The target was an acetyltransferase, with the sequence MMRKKELAFLKECLRVEVIGNKDKKFSWARTIRHAWRQPKRRFLFWWRIASYLYGSNNKQLKKIGKRINRKLFFKYNTDIELGVSIAPGLYIGHYSGIVITRYATIGKNFNIRQNTTIGLKNNNTNKITIGDNVNVGANSCIISENIVIGDNVKIGAFTFVNKTIPSNSIYYTKKENICKEWEV

The starting design was a 65-residue minibinder, with the sequence DEDEDDEELFKEMKEDKDLFKEIFKAFKKLRRKRFKSGDDDGDDELDEFADRFELIKEFFFDRRR

The two are predicted to dock like this:
């Protein structure tokens, strides 16, 4: 059944991301306790619940999911659009200024930090595909049309990505600092 | 407002209602433990959970379409 698979997916995401122990069994009491006690896990708890509701065929449950995500945006300044596919193991280092388009497909153990955008370039973008075990440094942008980022990729801080990156890569923007005396 | 396949929608709604009933039970248990211990430090966090749960509670338990 489709909802049973979606529920199992929800439970696995919460087990990994909110309970945080690879060998611990899922339970709602454990999950809620971790979300209640740990702000870093609280966003993921509610975002996964909102995403599950958004997947419903019932329009009112979809609307509740959207309202929850709107509250998350106002509280955390983080907008992970409902409808995006993100496999279990999502990690968010800091919650400010993160934007992820629903047109992305993201693999397991995705690690993202503050002020980072995964977005479409206008109407020409079909999708952005990101593999497993990808780590994105702070203040980075993945804004492109129809690209693939492979598995085991490390993207440095302050990095702009607009091209496909092969698996097992370290990718960063080279920077040159200029220091000049200011005329006052 | 939607008259498409009401039996399937009812079945999904019941499954989701049962799911959130389990979640509400777990939440109530955690909240009761806090009150018995006299620890007020987490009241703001509990209020945030209550607000988000309230949206779901209103849909499943207080009102029907």
């Amino acid at each position: 059944m489709m909802r049973k698979k979606e529920l199992a997916f929800l439970k696995e995401c919460l087990r990994v991301e909110v309970i945080g122990n690879k060998d611990k069994k899922f339970s709602w009491a454990r999950t809620i306790r971790h979300a209640w006690r740990q702000p870093k896990r609280r966003f993921l708890f509610w975002w996964r619940i909102a995403s599950y509701l958004y997947g419903s065929n019932n329009k009112q449950l979809k609307k509740i999911g959207k309202r929850i995500n709107r509250k998350l945006f106002f509280k955390y300044n983080t907008d992970i659009e409902l409808g995006v596919s993100i496999a279990p193991g999502l990690y968010i280092g800091h919650y400010s200024g993160i934007v992820i388009t629903r047109y992305a497909t993201i693999g397991k153990n995705f690690n993202i930090r503050q002020n980072t955008t995964i977005g479409l370039k206008n109407n020409n973008t079909n999708k952005i595909t990101i593999g497993d075990n990808v780590n994105v440094g702070a203040n980075s942008c993945i804004i492109s049309e129809n690209i693939v980022i492979g598995d085991n990729v490390k993207i440095g801080a302050f990095t702009f990505v607009n091209k496909t990156i092969p698996s097992n890569s370290i990718y960063y923007t080279k920077k040159e600092n200029i220091c000049k005396e200011w005329e006052v | 407002d939607e008259d498409e396949d009401d039996e399937e929608l009812f079945k999904e709604m019941k499954e989701d209602k049962d799911l959130f009933k389990e979640i509400f039970k777990a939440f109530k248990k955690l909240r009761r433990k806090r009150f018995k211990s006299g620890d007020d430090d987490g009241d703001d966090e509990l209020d945030e959970f209550a607000d988000r749960f309230e949206l779901i509670k209103e849909f499943f338990f207080d009102r029907r379409r």

The site lay on a largely helical part of the target, where aromatic and aliphatic side chains mingled with arginines and lysines. All structures and outcomes here were computed, the effect of each mutation being inferred from a predicted complex rather than measured.

The first round tested E48Q and F49Y, which together hurt predicted binding. They removed a charge and added a ring hydroxyl in the binder's second helix. Neither the starting design nor the variant could be placed reliably on the target, so no contact explained the decline.

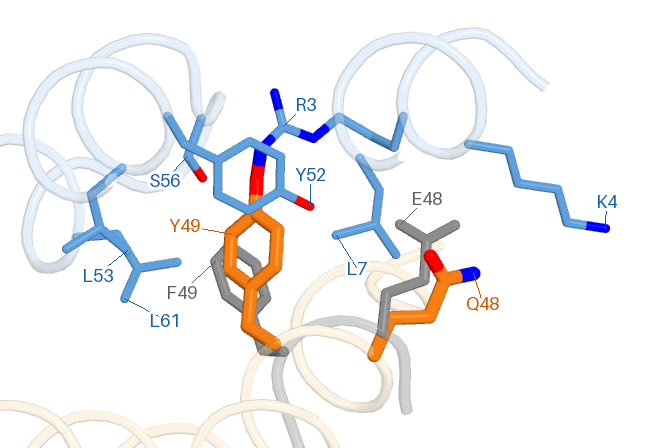
E48Q and F49Y near target R3, L7 and Y52, the parent overlaid on the variant's pose, with old side chains gray, new ones orange and target residues blue. These views use one predicted model apiece and draw its polar contacts as dashes; the description keeps to bonds found in a majority of the models.

Under E12D and A26W, modelled binding was impaired. An acid in the first helix became shorter and an alanine gave way to a bulky indole, but the binder's position remained uncertain.

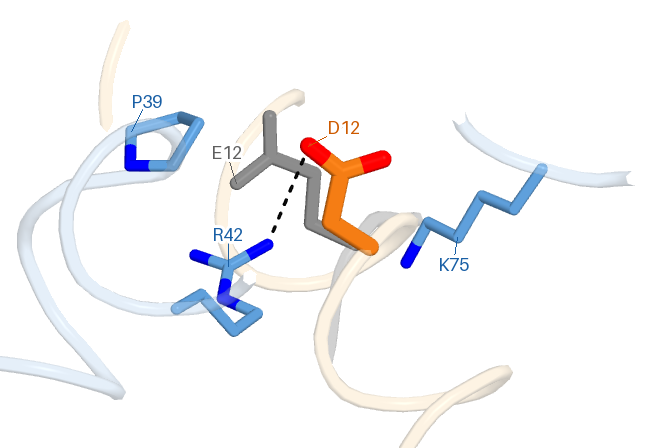
E12D with target P39, R42 and K75, the parent overlaid on the variant's pose.

Between D16P with E22D and the parent sequence, the predicted advantage went to the parent. Proline lacks the amide hydrogen that helices use, and aspartate favors helices less than glutamate, so the first helix may have suffered. No dependable complex was available to confirm this.

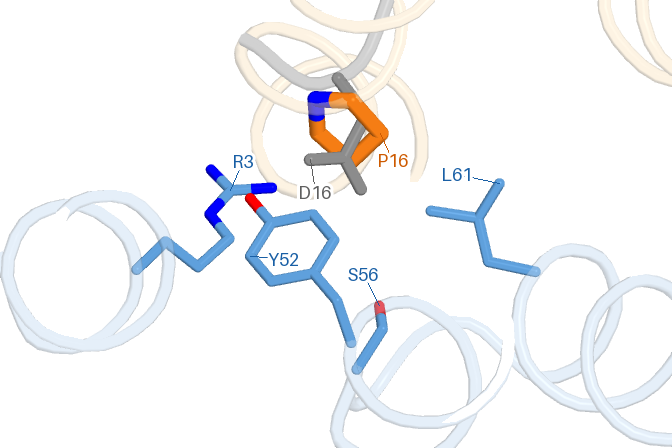
D16P with target R3, Y52, S56 and L61.

F59A and R65N made for a worse binder in the prediction. They stripped a ring from the second helix and a charge from the tail, and the binding mode stayed unresolved.

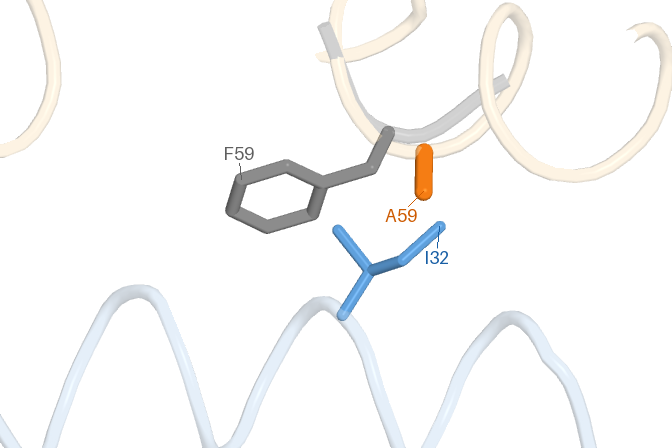
F59A with target I32, the parent overlaid on the variant's pose.

L46H and F49H left the design a weaker predicted binder. Two hydrophobic residues of the second helix became more polar imidazoles, again with no trustworthy contacts to compare.

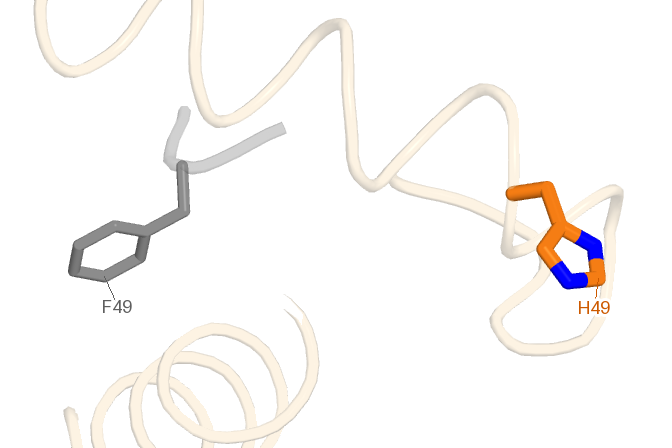
F49H, with no target residue close enough to draw.

Versus the parent sequence, F20N with L55V was computed to bind worse. Each helix lost nonpolar surface, although neither residue could be assigned a partner on the target.

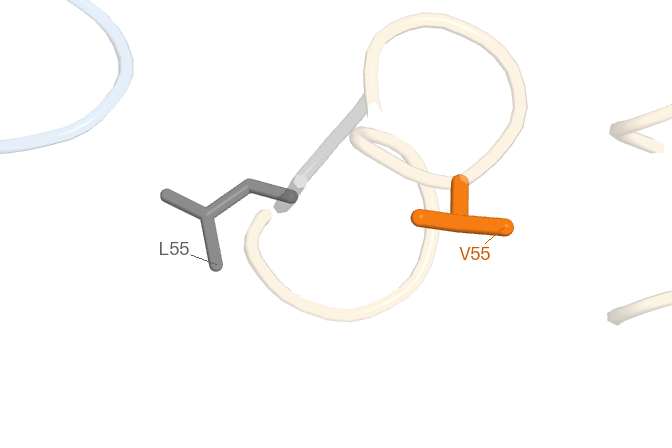
L55V, with no target residue in range.

The next round evaluated E22W and L55Y, which lowered predicted binding. Adding a large aromatic side chain to each helix did not settle the binder into a definite position.

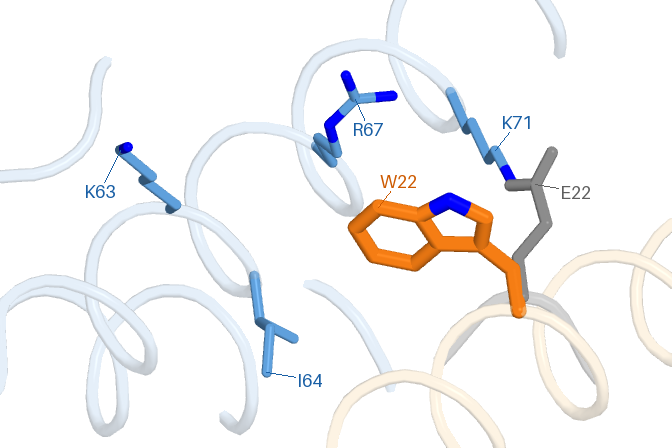
E22W with target K63, I64, R67 and K71, the parent overlaid on the variant's pose.

With D51E and I56K, expected binding was impaired. The second helix gained a longer acid and exchanged a hydrophobic residue for a charged one. The placement was too doubtful to suggest a cause, and the starting design remained the parent sequence.

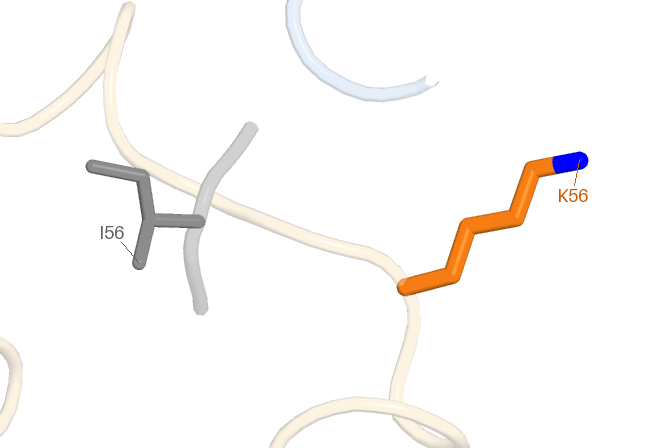
I56K, with no target residue near enough to show.

E45D with R52Y held a large predicted advantage over the parent sequence. A well-defined complex now appeared, in which binder D45 formed a salt bridge with target R42 and binder Y52 lay against target W46, K71 and L72. The former arginine had probably been ill suited to a neighborhood containing lysine, whereas a neutral ring could rest on the indole, the leucine and the lysine's hydrocarbon stem. Both mutations were carried forward.

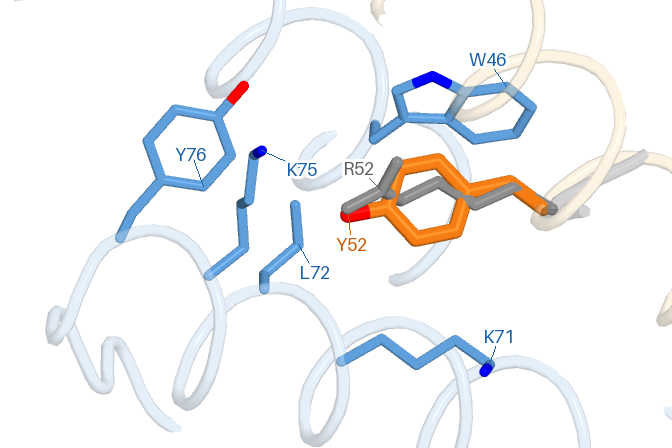
R52Y with target W46, K71, L72, K75 and Y76.

E15D and Y52F made for a far worse modelled binder. Binder E15 had only grazed target K4, while binder Y52 had engaged target W46, K71 and L72, and the variant lost its reliable placement altogether. The missing hydroxyl was a plausible cause, but no hydrogen bond had been identified for it, and E15D could have contributed.

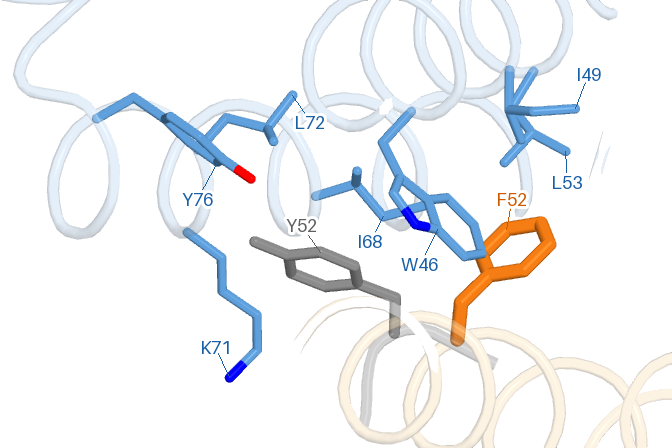
Y52F with target W46, I68, K71 and L72, the variant overlaid on the parent's pose.

D1S and D62I left an about equally good binder in the prediction. Both lay in terminal loops and made no lasting target contact before or after. Elsewhere, binder D43 and D44 gained hydrogen bonds to target R42 and W36, respectively, while binder D45 lost its salt bridge, changes that may have offset each other. The parent sequence was kept.

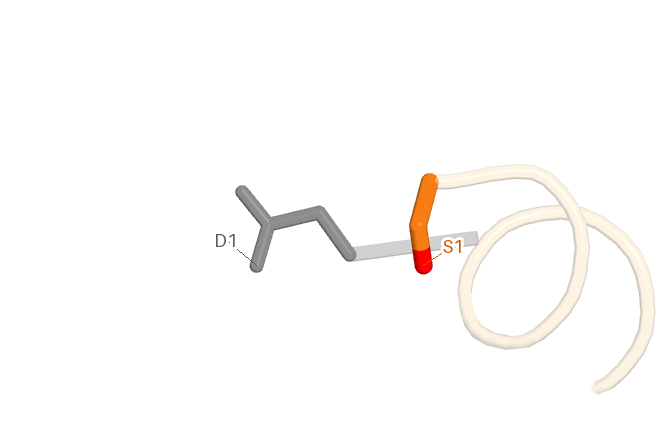
D1S, with no target residue within drawing distance.

Versus the parent sequence, E22P with L46A was predicted to bind far worse. Binder E22 had rested on target W28 and binder L46 on target W36, and the variant had no clear binding mode. Proline could have distorted the first helix, and alanine could have left W36 poorly covered, but the two effects were not separable.

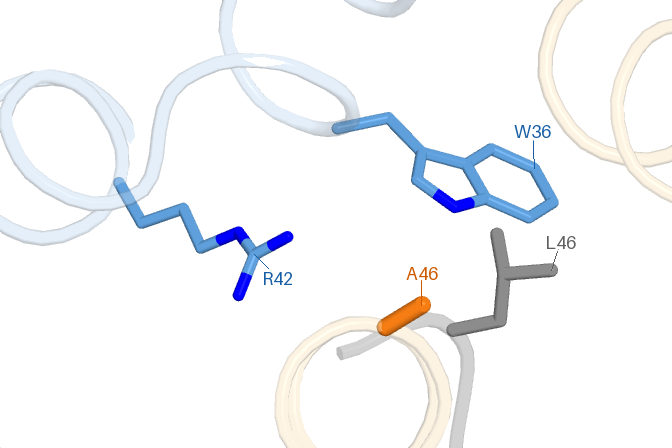
L46A with target W36 and R42.

Testing D45E with D51E showed that the pair neither helped nor hurt predicted binding appreciably, and it was not adopted. The restored glutamate at binder position 45 kept the salt bridge to target R42. Binder E51 formed another with target K71, where D51 had made no persistent contact. Since either acid served at 45, the earlier gain probably owed more to R52Y, although the accompanying D51E left this short of proof.

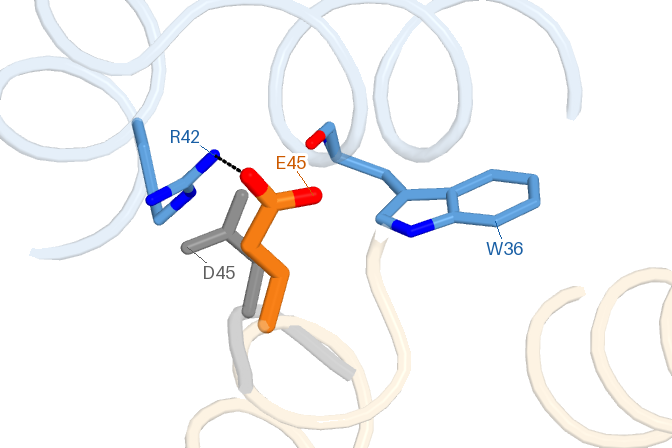
D45E with target W36 and R42.

Under E15K and Y52F, computed binding was severely impaired. The complex again became uncertain, leaving no support for binder E15's faint contact with target K4 or for the ring's seat on target W46, K71 and L72. Two large losses sharing Y52F pointed toward a need for tyrosine. Both variants also altered E15, however, and a lysine there might have been repelled by the target's basic residues.

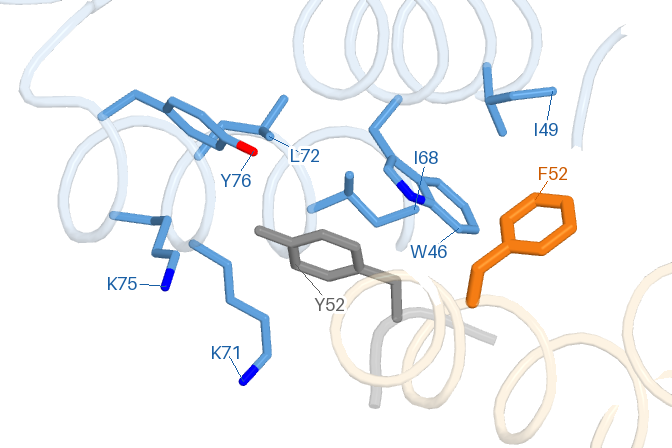
Y52F with target W46, K71, L72 and Y76, the variant overlaid on the parent's pose.

L9F with E12D fell far behind the parent sequence in predicted binding. Near the beginning of the first helix, binder L9 had touched target N57 and binder E12 had lain against target R3. The variant could not be positioned with confidence. A bulkier ring may have fitted poorly, or a shorter acid may have failed to reach the arginine.

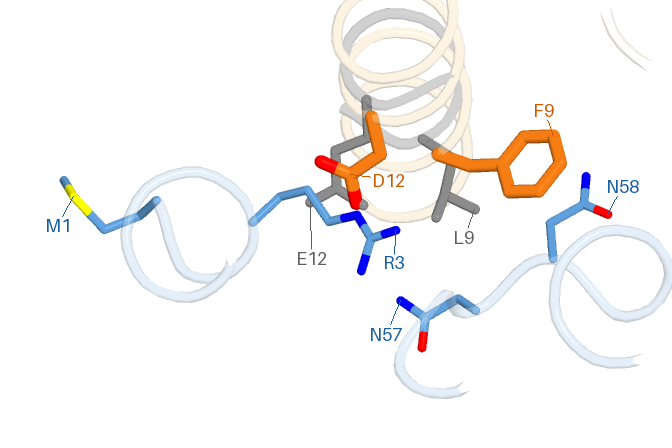
L9F and E12D with target M1, R3, N57 and N58.

D16Y and R34Y, both in the first helix, made for a better predicted binder. Binder D16 had formed a salt bridge with target R3 and a hydrogen bond with target Y52. Its replacement hydrogen-bonded to R3 and to the backbone of target Y52, and packed against both residues as well as target L53, S56 and L61. Binder Y34 leaned on target W36, as the arginine had.

Nearby, binder E12 gained hydrogen bonds to target S56 and the backbone of N57, while binder I56 lost contact with target L53. The broader contacts at position 16 suggested that a ring with a polar tip suited this mixed surface, though neither mutation was tested alone. Both entered the parent sequence.

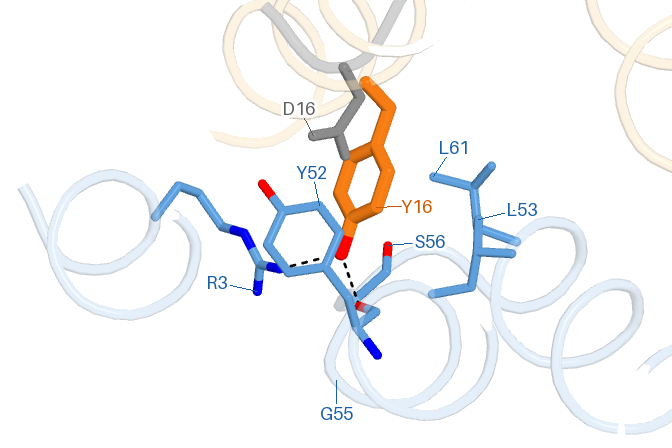
D16Y with target R3, Y52, L53, S56 and L61.

Y16F and I23R left the design a much weaker predicted binder, with no dependable placement. Phenylalanine lacked the hydroxyl available for binder Y16's hydrogen bonds to target R3 and Y52. Arginine put a charge where binder I23 had packed against target W28, on an already basic surface. Either could have accounted for the loss.

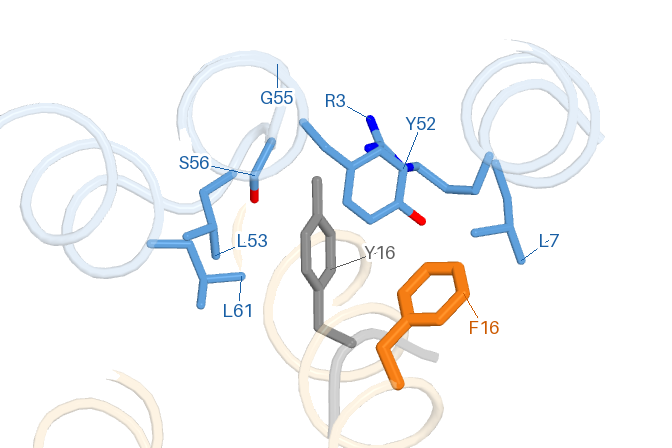
Y16F with target R3, L7, Y52, L53 and L61, the variant overlaid on the parent's pose.

The best design carried D16Y, R34Y, E45D and R52Y. It had a confidently modelled interface and was predicted to bind far better than the start, with the sequence DEDEDDEELFKEMKEYKDLFKEIFKAFKKLRRKYFKSGDDDGDDDLDEFADYFELIKEFFFDRRR

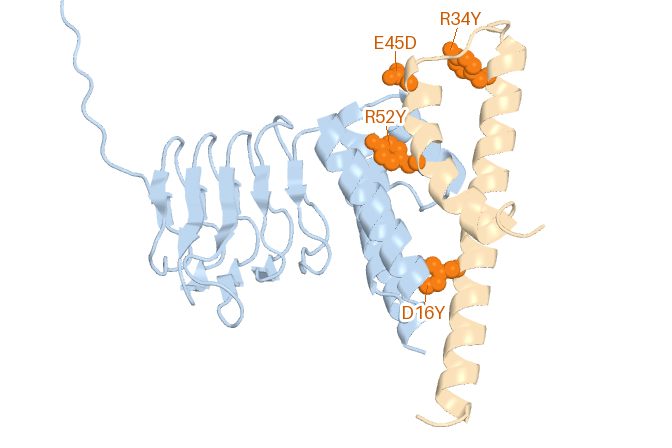
The whole final complex, with the target pale blue, the binder pale orange and the side chains that differ from the start as orange spheres.

For this target, the predictions favored two helices presenting a hydrophobic face bordered by acids. Tyrosine was preferred at binder position 52, against target W46, K71 and L72, and at 16, where it combined packing with hydrogen bonds near target R3 and Y52. Binder L19, I23 and A26 covered target W28, and L30, Y34 and L46 covered W36. Binder F49 reached across target I32, W36, F45 and W46, while L55, I56, F59 and F60 lined the helix bearing target L61, I64 and I68. Many of these roles rested on the modelled structure alone.

Around that face, the predictions favored acids opposite the target's positive charges: binder E12 for R3, either acid at 45 for R42, E48 for R42 and K75, and an acid at 51 for K71. Altering binder positions 1 and 62 made little predicted difference. The changes to avoid, each seen only in paired mutations, were replacing tyrosine 16 or 52 with phenylalanine, placing proline in the first helix, shrinking L46, charging position 23, and enlarging L9 while shortening E12.